How can a small helical protein hold a surface that mixes acidic side chains, nonpolar patches and exposed loop backbone? Each calls for different chemistry, and any polar group buried along the way needs a partner to replace the water it loses. This site on an ASCH domain-containing protein poses that problem to an 87-residue minibinder.

The target's sequence is: MFPEEAETKRSKNKPEDTVCQADSNKKSDRKLMIGDKMTPQELWNQYKRVNPNIGDSIDAWQFGAEPDQLAQLVLKGVKTATASAYDLYKVDNEPLPQKDSYDVILDSQNQAICIIQIIKVSVVPFKEVSDEHAFKEGEGDRSLTWWQDSHRKIFTQWFKDAALTFKEDSLIVLEEFRCVYPHLTNKSKNAIMD

The binder starts as: GDEELIRRLYIRLLFKRLRRLGKRLKRVKDPEKRQEVVELIRNVLEKLKENRGDNPFIKNEIREIIEDLDIPEEEKDALFYLALGSR

Every structure and binding outcome here is computed from a model of the interface, not measured. Each trial makes replacements in the working design, the best binder so far, and is judged against it.

Is R12K/R20Q expected to enhance affinity or reduce it? It is expected to reduce it greatly. In the starting binder's first helix, R12 lies against target F63 and G64, while R20 forms salt bridges with target D59 and E94. The variant cannot be placed reliably on the target. Losing those bridges is a plausible cause, but the effects of the two replacements cannot be separated. Neither is kept.

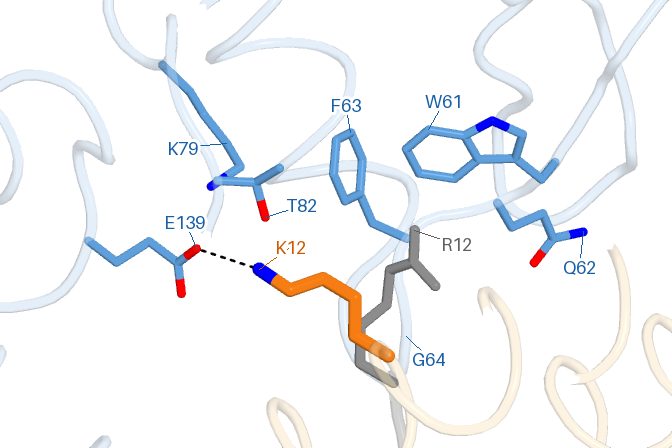
R12K near target F63, G64 and E139, with the old side chain gray, the new one orange and target residues blue. Here and below, any dashes link polar atoms that lie close in one sampled model; the discussion ignores those that don't recur across predictions.

Could R12D give the binder a tighter predicted hold? Yes, much tighter, and it enters the working design. Where arginine rested against target F63 and G64, aspartate hydrogen-bonds to the G64 backbone. The binder shifts, bringing its R8 against target L70 and into a salt bridge with target E139, which binder L9 also meets. A short hydrogen-bond acceptor seems to suit this loop, though the new seating may supply part of the gain.

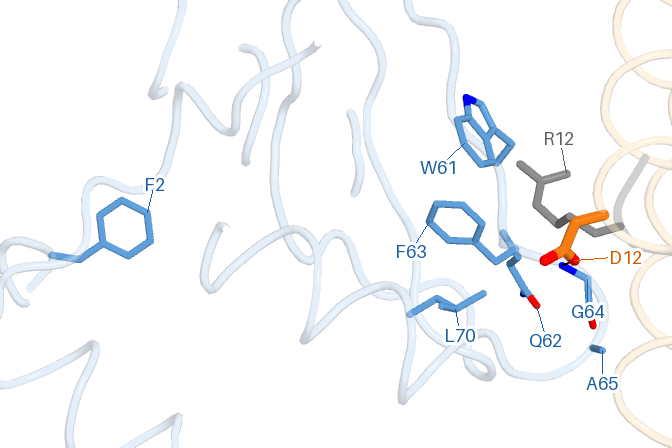
R12D beside target F63, G64 and A65.

Would the R19Y variant be predicted to bind more weakly than the working design, or more strongly? Much more weakly, so R19 stays. This first-helix arginine lies against target W61 and hydrogen-bonds to the Q62 backbone; tyrosine keeps only the W61 contact. Binder E61 gains a hydrogen bond to target Q62, but binder R8, N55 and F57 lose contacts with target L70, A65 and P67, respectively. Arginine's backbone bond probably helps seat the wider interface.

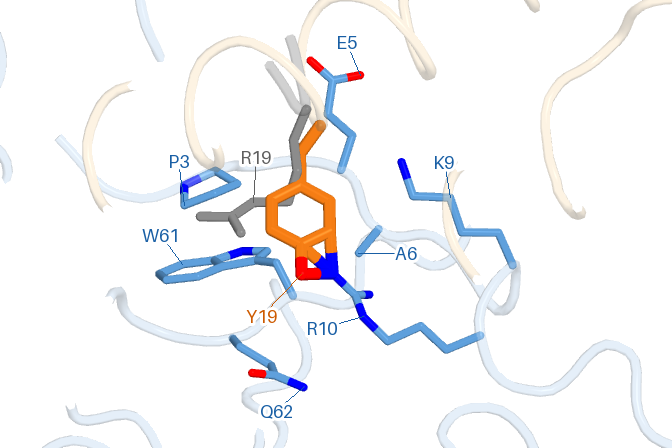
R19Y with target W61 and Q62.

True or false: K16E would outperform the working design in modelled binding. False, it would fall far short, and it is dropped. K16, on the first helix, forms a salt bridge with target E175, and glutamate puts a negative charge beside that same acid. Trading attraction for repulsion likely outweighs the new contacts of binder I11 and L13 with target G64 and I154.

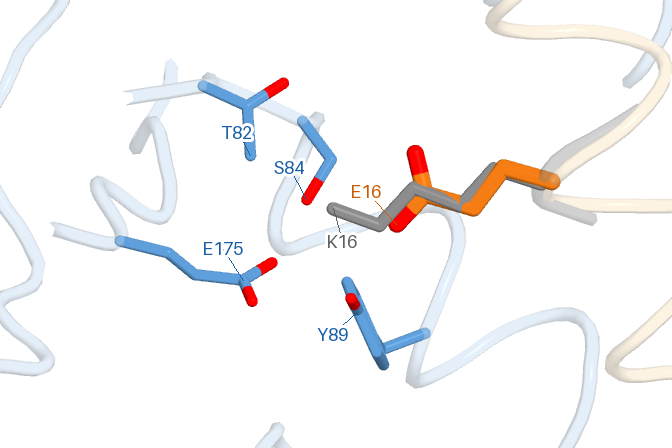
K16E near target T82, S84, Y89 and E175.

Is R24K likely to be worth synthesizing for tighter binding? Yes, it is predicted to bind better, and it is carried forward. Late in the first helix, arginine touches target N93 and E94 and pairs with the charge of E94. Lysine stays against E94 and hydrogen-bonds to the backbone of target D92. The backbone bond may be worth more here than the lost salt bridge.

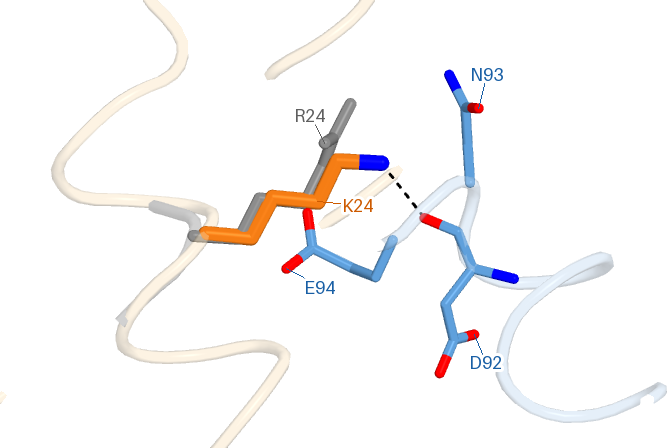
R24K beside target D92, N93 and E94.

Should I6Q/Y10I be expected to raise affinity or lower it? It is expected to lower it, and the pair is set aside. On the first helix, I6 nestles against target S150, K153 and I154, which glutamine only grazes. Binder Y10 covers target I154, Q157 and W158 and hydrogen-bonds to D161, whereas isoleucine reaches only I154. Nearby contacts also rearrange. Thinner coverage of this target helix probably explains the decline, though neither replacement can be blamed alone.

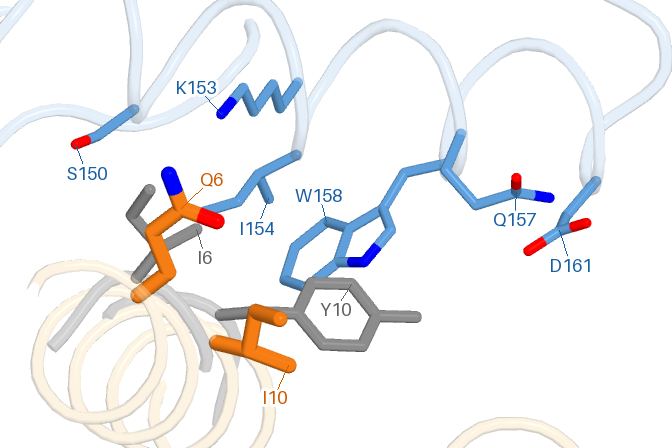
I6Q/Y10I along target S150, K153, I154, Q157, W158 and D161.

Could F57D tighten the modelled hold on the target? No, the predicted hold is far looser, so F57 remains. From the third helix, its ring rests on target P67 and S108. Aspartate keeps S108, leaves P67 and brings its charge near target D68. Among other changes, binder K16 loses its salt bridge to target E175. Lost nonpolar packing and added repulsion probably both contribute.

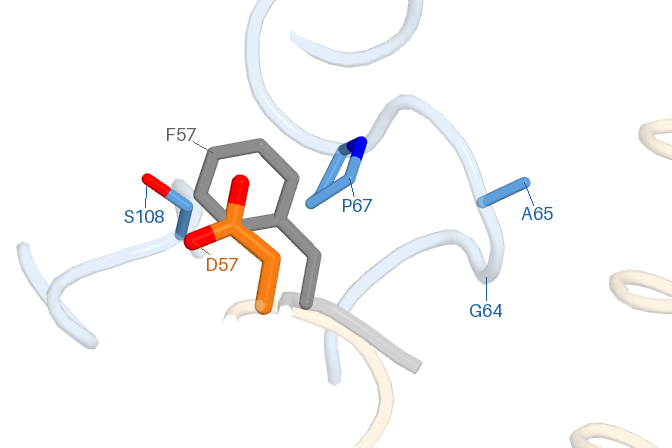
F57D with target G64, A65, P67 and S108.

Would L40E be expected to bind more weakly or more strongly? Probably neither; the two are roughly equal, and L40 stays. This second-helix leucine merely brushes target D92, and glutamate makes no lasting contact with the target. The position seems too peripheral for the added charge to matter.

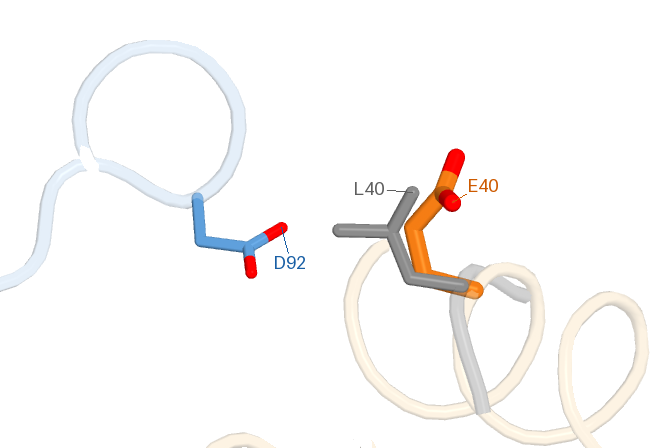
L40E near target D92.

True or false: R20Y would beat the working design in predicted binding. False, it would do worse and is not kept. Both side chains reach from the first helix to lie against target Y89 and E94, but only arginine hydrogen-bonds to Y89 and forms a salt bridge with target D92. Packing alone appears to be a poor substitute for a positive charge in this acidic patch.

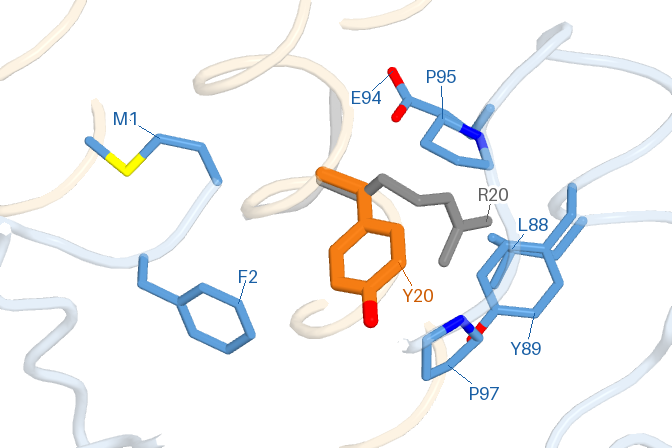
R20Y beside target L88, Y89 and E94.

Is F15Y worth making if the goal is higher predicted affinity? No, it probably binds far worse, so F15 is retained. The first-helix phenylalanine sits against target G64. Tyrosine touches F63 as well, and binder L13 gains contact with target I154, so the contacts do not explain the loss. One possibility is that the added hydroxyl sheds water without finding a partner.

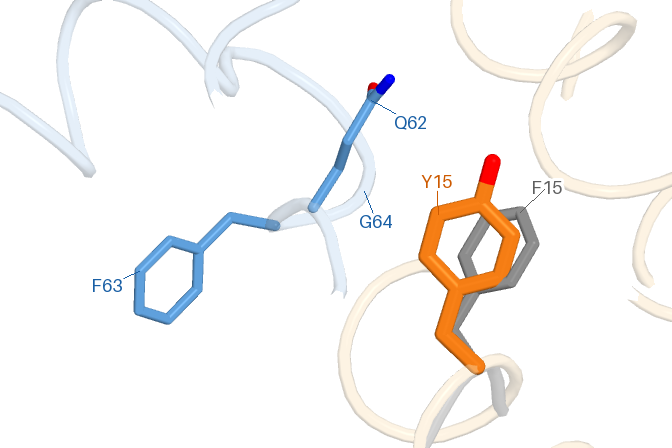
F15Y with target Q62, F63 and G64.

Is L9I expected to be affinity-enhancing or affinity-reducing? It is expected to be enhancing, and it joins the working design. Leucine at this first-helix position meets target E139, W146 and I154; isoleucine keeps them all and adds H151. Since the two side chains are isomers, the gain likely comes from shape, with branching nearer the backbone giving a closer fit.

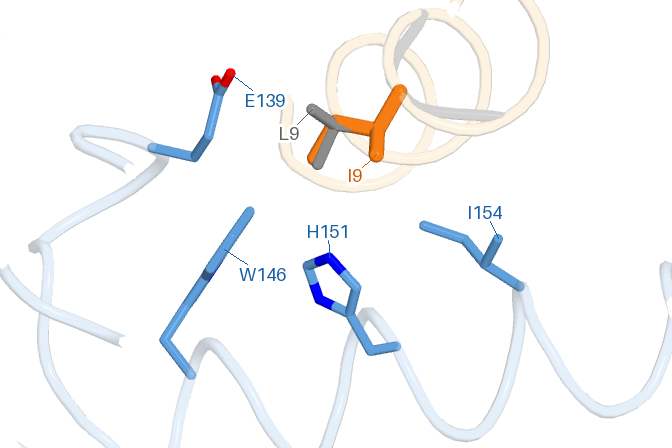
L9I among target E139, W146, H151 and I154, with the old binder laid onto the new pose.

Could R8K/Y10F give a firmer computed hold? No, the predicted hold stays similar, and the pair is not adopted. Lysine preserves binder R8's contact with target A65 and its salt bridge to E66, but loses L70 and E139. Phenylalanine stays on target I154 and W158 while giving up Q157 and the hydrogen bond to D161. New contacts from binder D12 and L14 may compensate. Set beside I6Q/Y10I, this hints that the ring at position 10 matters more than its hydroxyl, although neither trial isolates it.

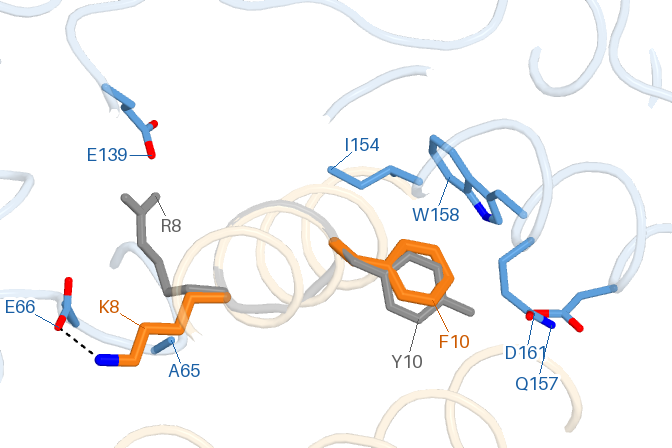
R8K/Y10F near target E66, E139, I154, W158 and D161.

Would I58A/E61L be predicted to bind more weakly than the working design, or more strongly? More strongly, most likely, and both third-helix replacements are kept. Binder I58 rested on target A65, whereas A58 makes a backbone-to-backbone hydrogen bond with target G64. Binder E61 hardly reached target W61 and Q62, whereas L61 settles against Q62. The pose shifts, and binder I11 and D12 engage target A65. The smaller alanine may allow a closer approach while leucine adds packing, but the credit belongs to the pair.

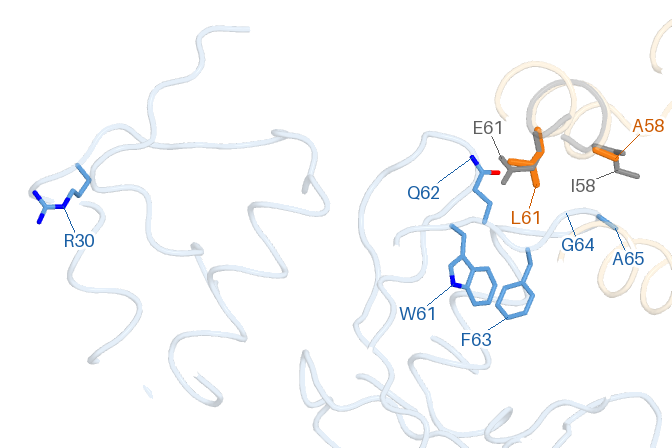
I58A/E61L along target W61, Q62, F63, G64 and A65.

True or false: L5H/K16H would outdo the working design in computed binding. False, the two would tie, so nothing changes. Early in the first helix, H5 keeps leucine's contact with target W146 and adds a hydrogen bond to E139. Binder H16 loses lysine's salt bridge and only skims target Y89 and E175. Elsewhere, binder E3 pairs with target K153, and binder R20 loses its hydrogen bond to Y89. Gains and losses may cancel.

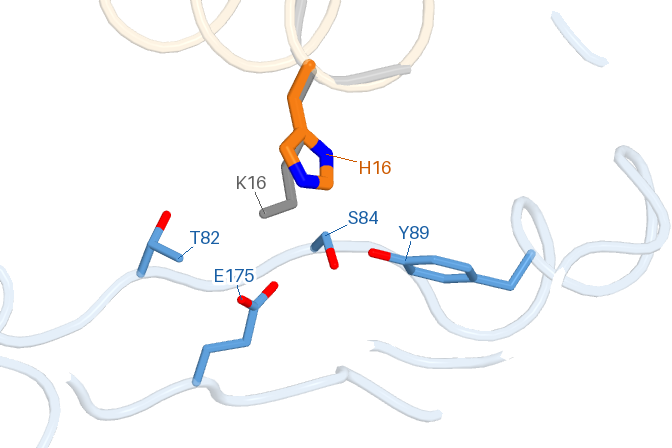
K16H near target T82, S84, Y89 and E175.

Is K24Q likely to repay synthesis with tighter binding? Probably not; predicted binding looks unchanged, and K24 stays. Glutamine keeps lysine's bond to the target D92 backbone and its contact with E94, adding hydrogen bonds to E94 and the N93 backbone. A positive charge seems dispensable here, and the D92 bond, which arginine lacked when it was replaced, may be what counts.

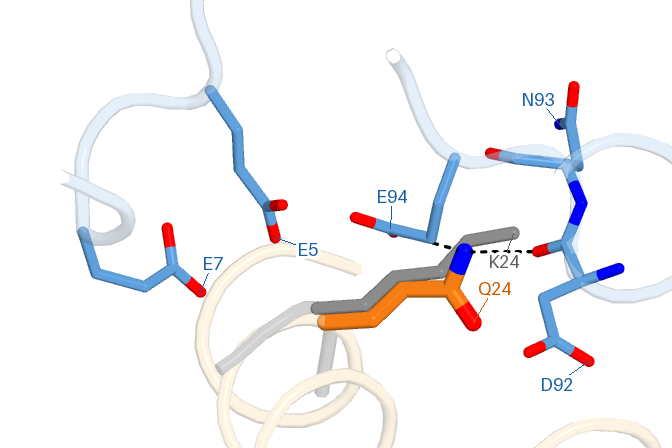
K24Q beside target D92, N93 and E94.

Is L13R expected to increase affinity or decrease it? It is expected to do neither, and L13 remains. Both side chains reach target W158 from the first helix. Arginine adds a salt bridge to target E137 and hydrogen bonds to H151 and the A83 backbone, while binder R17 loses touch with W158. The cost of drawing a charge out of water may offset the new bonds.

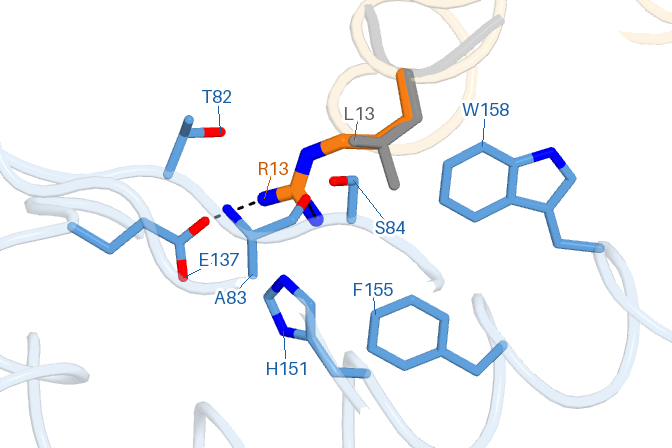
L13R among target A83, E137, H151 and W158.

Could L21I strengthen the predicted hold? No, it stays about the same, so L21 is kept. Either side chain leans from the first helix onto target D92. Unlike at binder position 9, moving the branch reaches nothing new, which probably explains the tie.

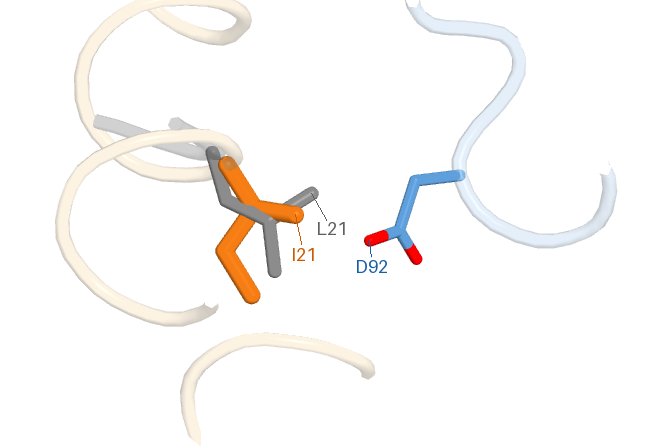
L21I next to target D92.

The best design overall carries L9I/R12D/R24K/I58A/E61L. It is predicted to bind far better than the start, with a confidently modelled interface.

Its sequence is: GDEELIRRIYIDLLFKRLRRLGKKLKRVKDPEKRQEVVELIRNVLEKLKENRGDNPFAKNLIREIIEDLDIPEEEKDALFYLALGSR

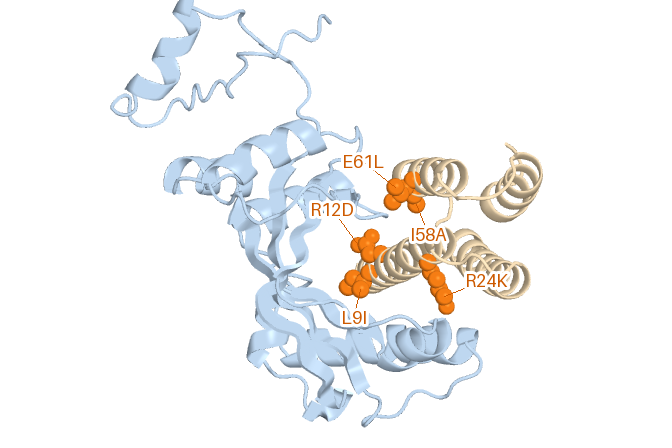
The whole final complex, with the target pale blue, the binder pale orange and side chains that differ from the start as orange spheres.

The predictions favor a binder whose first helix carries most of the interface, changing chemistry along its length. Toward target W146, H151, I154 and W158, they favor well-fitted nonpolar side chains, with isoleucine at binder position 9 and probably isoleucine at 6 and an aromatic ring at 10. Toward target E175, D92 and E94, they favor the positive charges of binder K16 and R20, with a hydrogen-bond donor such as lysine or glutamine at 24.

Along the target stretch from W61 to P67, they favor backbone hydrogen bonds from binder D12 and R19, phenylalanines at 15 and 57, and the A58/L61 pair on the third helix. They argue against acids at binder positions 16 and 57, which face target acids, against tyrosine at 15, 19 or 20, and against R12K/R20Q together. Binder positions 13, 21 and 40 tolerate the replacements tried without gaining from them, and added contacts alone do not ensure better predicted binding.